Interviewer: How does the starting design, a 91-residue minibinder, sit on cobalt-precorrin 5A hydrolase from Burkholderiaceae?

Target: MKQFSIGIGCRQQVSAEAIEAAVLATLGKLGVQGANAFESIASISTIDSKAREPGLLTFCARHALMLHSFSREAIAACPGGMLRATASKAVQARFGVDGICEPCALLGAPGGSLVAGKTASPGVTVAIACLAEFCTQAPGARRLNPTTRT

Starting binder: SEEEKRKKFIEALIKIVKLALKEVKKDVKNSPEAKKLYKYLEKELKYIEKNKDKLTLEEAVKIGIDIAFEMIDYYADEFTEGFKKLNKILQ

Predicted complex (target, then binder):
């Protein structure tokens, strides 16, 4: 059952194997293990500048995974750990960039919720959101409005 | 005070950029992208230091955001912990 959106940050020249290990480790936190773990993934999402990284493309091709990418603007606007200085004076000077893997996971799952926060490994960061139709059992997870997808 | 917040933010930003330069320097010999990032960070540090008494908090925040995304373009999302400290100053 394809229930998860995976948000990934990666260094230039990261290997597909490093991405694979990081994704499996993070799925393991949710009790998702074994040969069929990647079958639970609906899509992989990252920032536009990483969309052509060869290791990421190889990882996605190897596991038949869809890759989405999002702009800096879409990521900065996402409520997953980022605030824009556009709402009130109390928030106006808030620094708006905390990372990319959590907002990308949420952007790839419109109306969904974050179920695994940022997990770091050498050269890779991973976060996991559940798709909206699977989220009713994850109270306290962050959610995106379905209309915030780019 | 607002002036104290501005000064603390700029001082913390300078410290973060100096740490970033030290880290990026490790890759400069072997990566044209790292060399480009290093030169960008050097230029931004000089600008911030020269203008630290004149920069508004809004201007300093914008510079910090631009730097964070340039770091993310080269690195994974692991350097954002330093930038989270900047958010705490802004509260």
């Amino acid at each position: 059952m394809k229930q998860f959106s995976i948000g990934i940050g990666c260094r230039q020249q990261v290997s597909a194997e490093a991405i694979e290990a990081a994704v499996l480790a993070t799925l393991g936190k949710l009790g998702v293990q074994g040969a069929n773990a990647f079958e639970s993934i609906a899509s992989i999402s990252t920032i536009d500048s990483k969309a052509r990284e060869p290791g990421l493309l190889t990882f996605c091709a190897r596991h038949a995974l869809m890759l989405h990418s999002f702009s800096r603007e879409a990521i900065a606007a996402c409520p997953g750990g980022m605030l824009r200085a556009t709402a009130s004076k109390a928030v106006q000077a808030r620094f708006g960039v905390d990372g990319i893997c959590e907002p990308c996971a949420l952007l790839g799952a419109p109306g969904g919720s974050l179920v695994a926060g940022k997990t770091a490994s050498p050269g890779v960061t991973v976060a996991i959101a559940c798709l909206a139709e699977f989220c009713t059992q994850a109270p306290g997870a962050r959610r995106l409005n379905p209309t915030t997808r780019t | 005070s607002e002036e104290e917040k501005r000064k603390k933010f700029i001082e913390a930003l300078i410290k973060i950029v100096k740490l970033a330069l030290k880290e990026v320097k490790k890759d400069v010999k072997n990566s044209p992208e790292a060399k480009k990032l290093y030169k960008y960070l050097e230029k931004e540090l000089k600008y911030i230091e020269k203008n630290k008494d004149k920069l508004t908090l809004e201007e300093a925040v914008k510079i910090g955001i631009d730097i964070a995304f340039e770091m993310i373009d080269y690195y994974a999302d692991e350097f954002t912990e330093g930038f989270k400290k900047l958010n705490k100053i802004l509260q």

Designer: Its third and fourth helices surround target Phe95, while the loop between them lies against target Cys10, Ile100 and Lys118. All structures and binding outcomes here are computed, not measured.

Interviewer: Binder Val61 touches target Phe95, and binder Glu78 pairs with target Arg11. Does V61W/E78D bind more tightly than the start?

Designer: No, less tightly, by prediction. Trp61 meets target Ala93 instead, and Asp78 loses the salt bridge, perhaps through shorter reach in this pose. The start remains the working design.

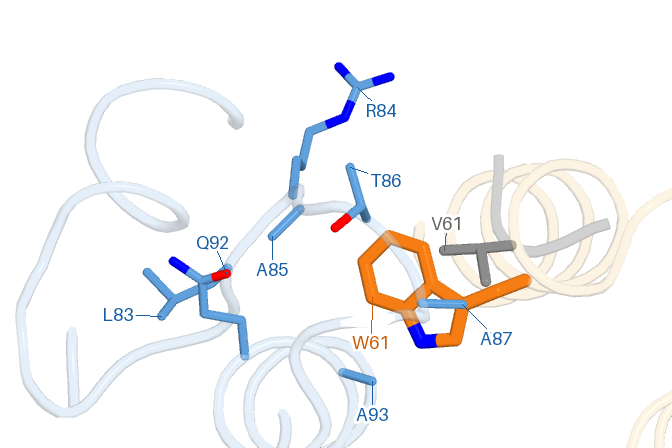
V61W near target Gln92 and Ala93, with the old side chain gray, the new one orange and target residues blue. Throughout, dashed lines are the polar contacts of just the one model drawn; the text follows the consensus of the predictions, so the two can differ.

Interviewer: Binder Gly64 grazes target Phe95, Phe69 meets target Ile47 and Arg72, and Asp77 bonds to target Ile100, Cys101 and Lys118. How would G64L/F69Y/D77F fare?

Designer: Likely far worse. No reliable pose emerges, so contacts cannot explain it, though losing Asp77's polar bonds is a plausible cause.

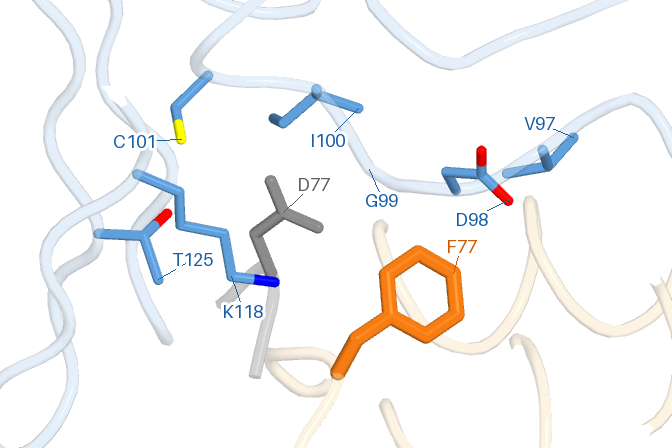
D77F laid onto the earlier pose, near target Ile100, Cys101 and Lys118.

Interviewer: Binder Phe69 rests against target Ile47 and Arg72, and binder Ala76 against target Cys10, Gly123 and Val124. Does F69W/A76G give better affinity?

Designer: Yes, better predicted affinity, and both replacements enter the working design. Trp69 additionally reaches target Ile75 and Val97, while Gly76 forms a backbone hydrogen bond with target Cys10. The larger ring may cover more surface, and dropping a methyl may let the loop settle closer.

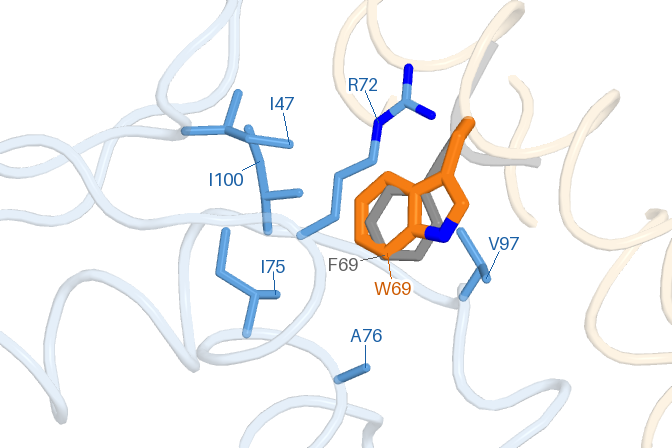
F69W among target Ile47, Arg72, Ile75 and Val97.

Interviewer: Binder Val61 contacts target Phe95, and Lys84 pairs with target Asp98. Does V61A/K84T improve complementarity?

Designer: No, predicted binding is about unchanged, so neither is kept. Ala61 scarcely reaches Phe95, while Thr84 hydrogen-bonds to the backbone of target Val97, possibly offsetting the losses.

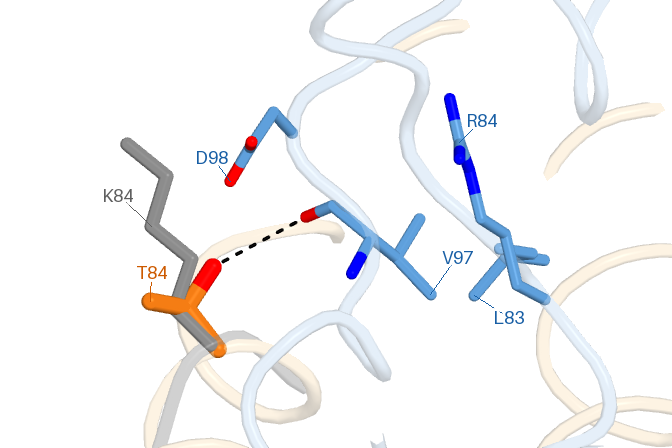
K84T beside target Val97 and Asp98.

Interviewer: Binder Val61 and Phe83 touch target Phe95, and Glu78 pairs with target Arg11. Is V61I/E78L/F83Y a gain or a loss?

Designer: A large predicted gain, and all three join the working design. Ile61 meets target Arg94, Tyr83 keeps Phe95, and Leu78 nestles against target Arg11, Gly123, Val124 and Thr125. Nonpolar packing may suit that patch better than a salt bridge, though no replacement is isolated.

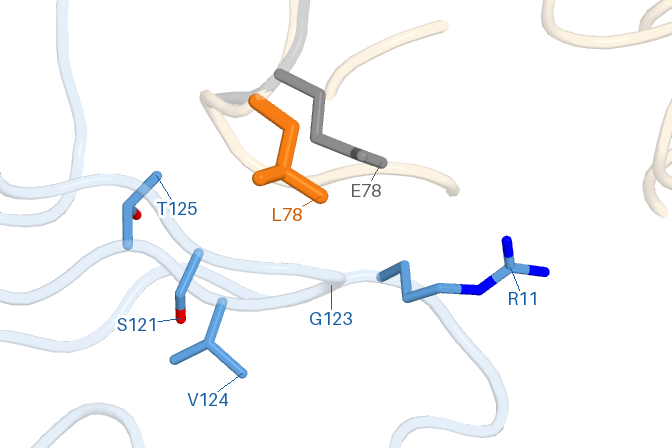
E78L near target Arg11, Gly123, Val124 and Thr125.

Interviewer: Binder Tyr74 bonds to target Arg11, Gln12 and Lys50, Thr80 bonds to target Lys118, and Leu86 touches target Phe95. True or false: Y74H/T80F/L86R weakens binding.

Designer: True, it is predicted to be weaker. The pose shifts, His74 keeps Gln12 and Lys50 but loses Arg11, Phe80 merely brushes target Val97, and Arg86 finds no steady partner. Lost hydrogen bonds and poorer cover of Phe95 may both matter.

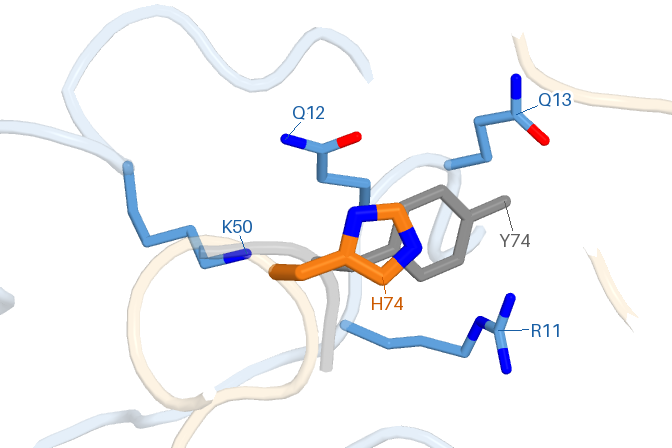
Y74H beside target Arg11, Gln12 and Lys50.

Interviewer: Binder Asp77 hydrogen-bonds to the backbone of target Ile100 and Cys101, and Gln91 touches target Val91. Does D77V/Q91T bind more tightly than the working design?

Designer: No, far less tightly in the prediction. The pose moves, Val77 touches only target Thr125, and Thr91 has no stable contact. Valine's side chain cannot accept hydrogen bonds, which probably unmoors the loop.

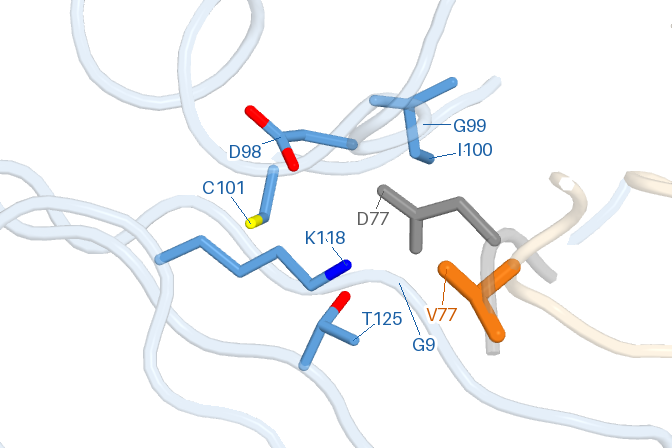
D77V near target Ile100, Cys101 and Thr125.

Interviewer: Binder Trp69 covers target Ile47, Arg72 and Val97, and Asn87 meets target Val91 and Phe95. How would W69E/N87L fare?

Designer: Likely far worse. Glu69 forms salt bridges with target Arg72 and Arg94, and Leu87 adds target Gln92 and Val97. These apparently cannot repay the loss of the ring's nonpolar contacts.

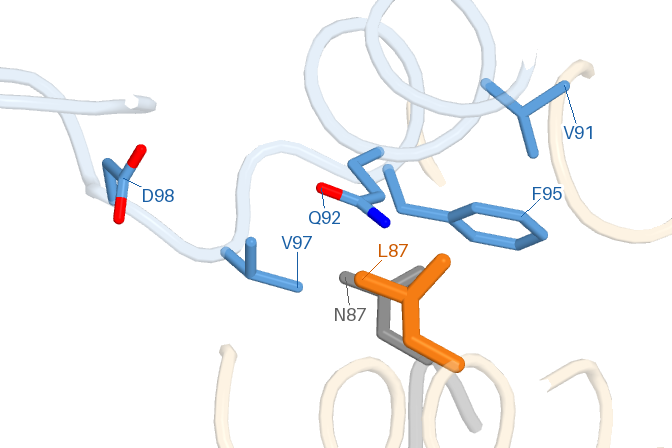
N87L among target Val91, Gln92, Phe95 and Val97.

Interviewer: Binder Leu19 has no steady contact, Tyr74 bonds to target Arg11, and Leu78 covers the patch around target Val124. Does L19K/Y74Q/L78D give better affinity?

Designer: No, much poorer predicted affinity. Lys19 stays unengaged, Gln74 loses the Arg11 bond, and Asp78 pairs with Arg11 but leaves the rest of the patch. Charge again seems a poor substitute for packing.

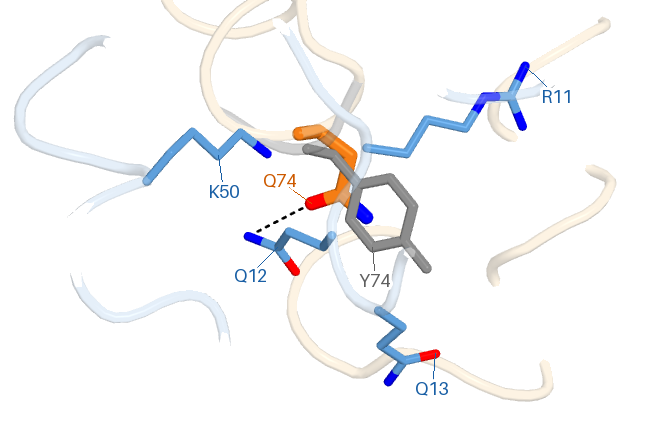
Y74Q beside target Arg11, Gln12 and Lys50.

Interviewer: Binder Gly64 skims target Phe95, and Tyr83 leans against it. Does G64M/Y83K improve complementarity?

Designer: No, modelled binding worsens. Met64 reaches Phe95, but Lys83 leaves it for target Asp98. Phe95 may prefer an aromatic neighbour, or methionine may crowd the helices.

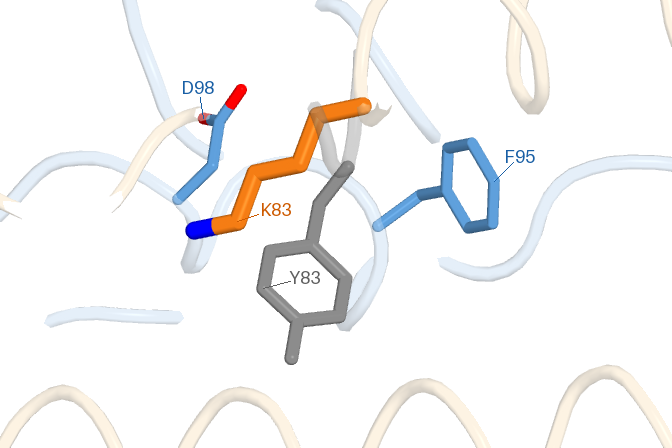
Y83K with target Phe95 and Asp98.

Interviewer: Binder Ala12 lacks a steady contact, and Thr80 bonds to target Lys118. Is A12E/T80S a gain or a loss?

Designer: A predicted loss. Glu12 remains unengaged, while Ser80 keeps Lys118 and adds a bond to target Asp98's backbone. Binder Glu58 loses its salt bridge to target Arg94, but the local contacts offer no explanation.

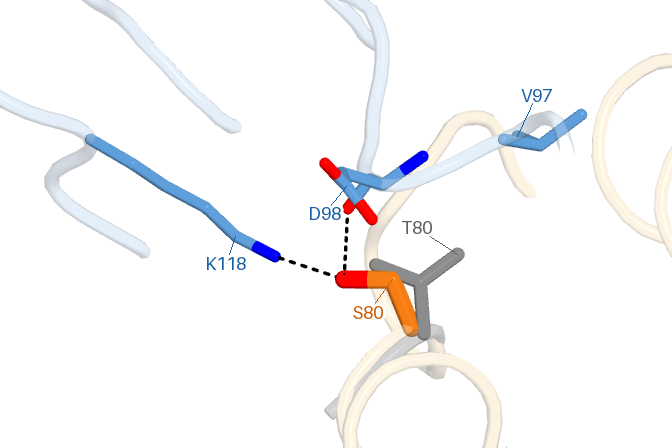
T80S near target Asp98 and Lys118.

Interviewer: Binder Ile61 touches target Arg94, Ile72 touches target Ile100, and Leu78 covers the target's Val124 patch. True or false: I61L/I72L/L78I weakens binding.

Designer: True, it is predicted to be far weaker. Leu61 moves to target Ala85 and Phe95, Leu72 adds target Met82, and Ile78 loses target Val124 and Thr125. These side chains are isomers, so shape probably matters beyond hydrophobicity.

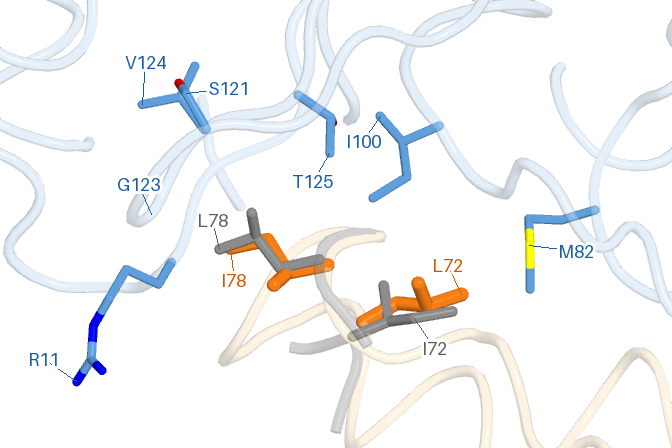
L78I and I72L near target Arg11, Met82, Ile100 and Gly123.

Interviewer: Binder Glu58 pairs with target Arg94, while Ile65 and Asn87 touch target Phe95. Does E58K/I65R/N87D bind more tightly?

Designer: No, less tightly, as modelled. Lys58 disengages, Arg65 bonds to the target backbone, and Asp87 pairs with Arg94 but sits near target Asp98. That repulsion and the lost Glu58 pairing may outweigh the new bonds.

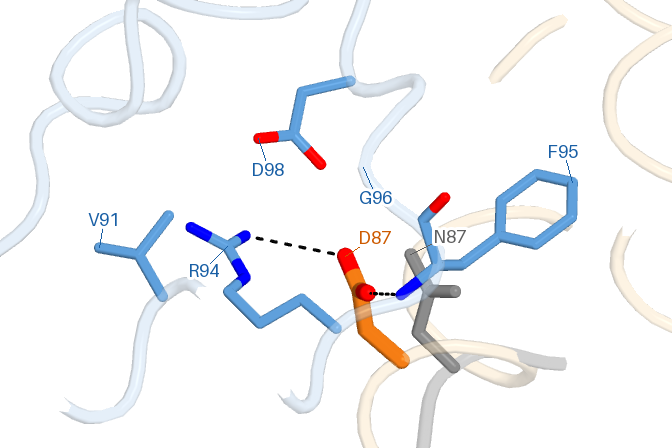
N87D near target Arg94, Phe95 and Asp98.

Interviewer: Binder Asp27 pairs with target Arg11, and Ile65 rests on target Phe95. How would D27Q/I65W fare?

Designer: Likely far worse. Gln27 hardly reaches Arg11, and Trp65 leaves Phe95, only grazing target Ala76. The salt bridge is gone, and tryptophan may be too bulky here.

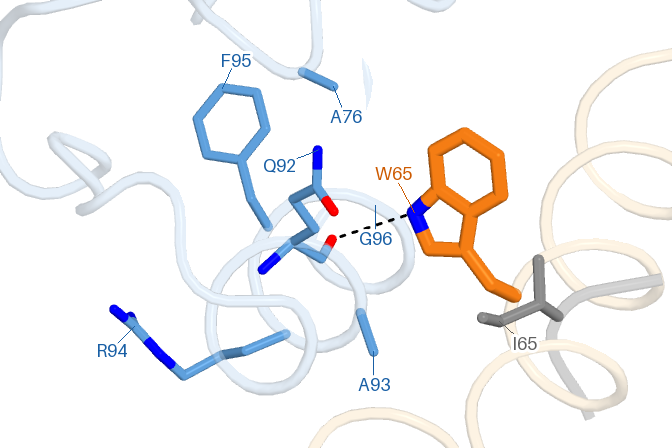
I65W near target Ala76, Arg94 and Phe95.

Interviewer: Binder Tyr74 bonds to target Arg11, Gln12 and Lys50, and Gly76 to target Cys10. Does Y74W/G76M give better affinity?

Designer: No, far poorer predicted affinity. There is no trustworthy pose to read, though added bulk might block the close backbone approach.

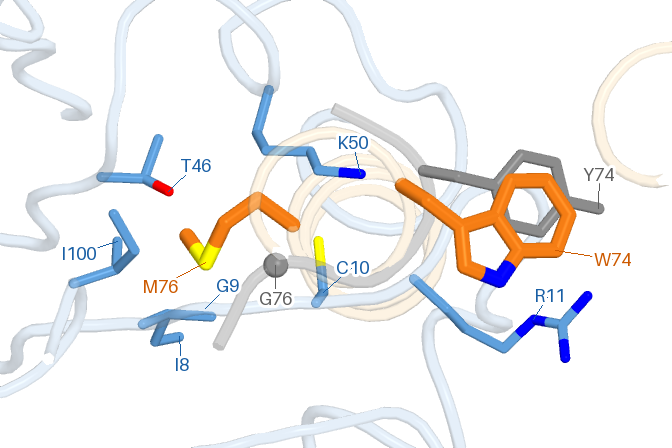
G76M and Y74W laid onto the earlier pose, near target Cys10, Arg11 and Lys50.

Interviewer: Binder Asp27 pairs with target Arg11, and Gly64 just brushes target Phe95. Does D27E/G64A improve complementarity?

Designer: No, computed binding worsens. Glu27 keeps the bridge and Ala64 meets Phe95, but binder Ala68 and Trp69 lose target Val97. Even a methyl may disturb the neighbouring packing.

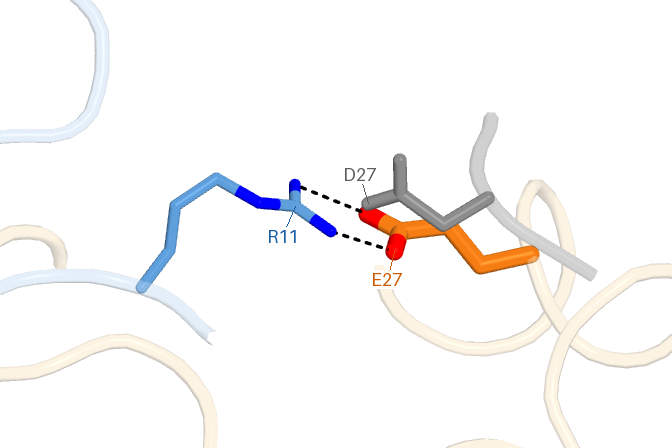
D27E beside target Arg11.

Interviewer: Binder Tyr74 bonds to target Arg11, Leu78 covers the target's Val124 patch, and Leu90 touches target Arg94. Is Y74L/L78V/L90V a gain or a loss?

Designer: A loss, by prediction. Leu74 retains the backbone bonds but loses Arg11, Val78 touches only target Gly123, and Val90 skims target Ala93. The smaller side chains probably lack reach.

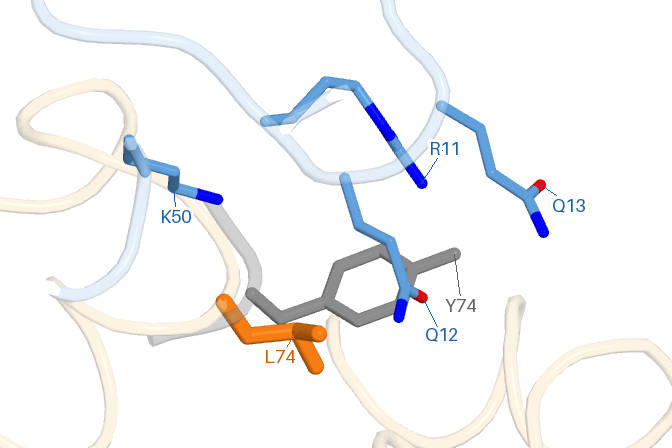
Y74L beside target Arg11, Gln12 and Lys50.

Interviewer: Binder Asp27 pairs with target Arg11, Ser31 has no steady partner, and Gln91 touches target Val91. True or false: D27E/S31R/Q91Y weakens binding.

Designer: True, weaker binding is expected. Glu27 keeps its bridge, Tyr91 moves to target Ala93, and Arg31 bonds to target Gln13 but lies near Arg11, where like charges may repel.

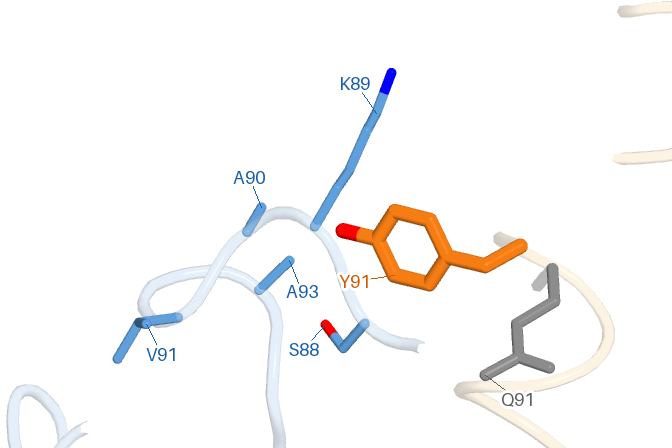
Q91Y near target Val91 and Ala93.

Interviewer: Which design ranks best overall?

Designer: The one carrying V61I/F69W/A76G/E78L/F83Y, predicted to bind far better than the start.

Final binder: SEEEKRKKFIEALIKIVKLALKEVKKDVKNSPEAKKLYKYLEKELKYIEKNKDKLTLEEAIKIGIDIAWEMIDYYGDLFTEGYKKLNKILQ

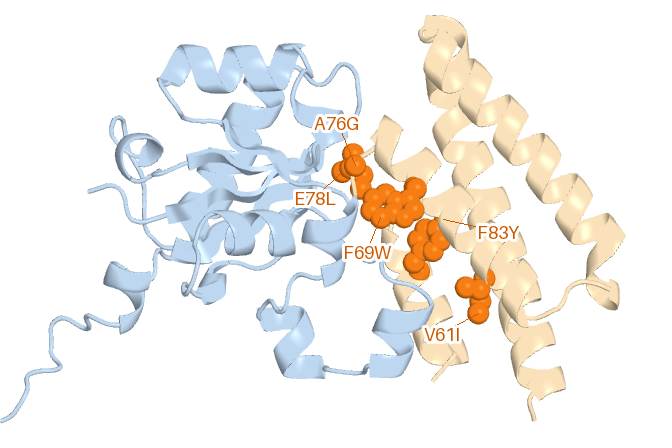
The final complex, with the target pale blue, the binder pale orange and side chains that differ from the start as orange spheres.

Interviewer: What does this target want from a binder?

Designer: The replacements come in groups, so preferences at single positions are inferences. In the binder's loop, the predictions favor Gly76 for a close approach to target Cys10, Asp77 for hydrogen bonds to the target backbone at Ile100 and Cys101, and Leu78 for the patch around target Val124.

On the helices, they favor a broad aromatic, Trp69, over target Ile47, Arg72 and Val97, and binder Ile61, Ile65, Tyr83 and Leu86 as a largely nonpolar cradle for target Arg94 and Phe95. Binder Tyr74 and Asp27 supply polar partners for target Arg11, as binder Glu58 does for target Arg94.

They disfavor designs that enlarge binder Gly64, Ile65 or Gly76, make Asp77 nonpolar, shorten or rebranch Leu78, trade hydrophobic contacts for charges, or bring like charges together.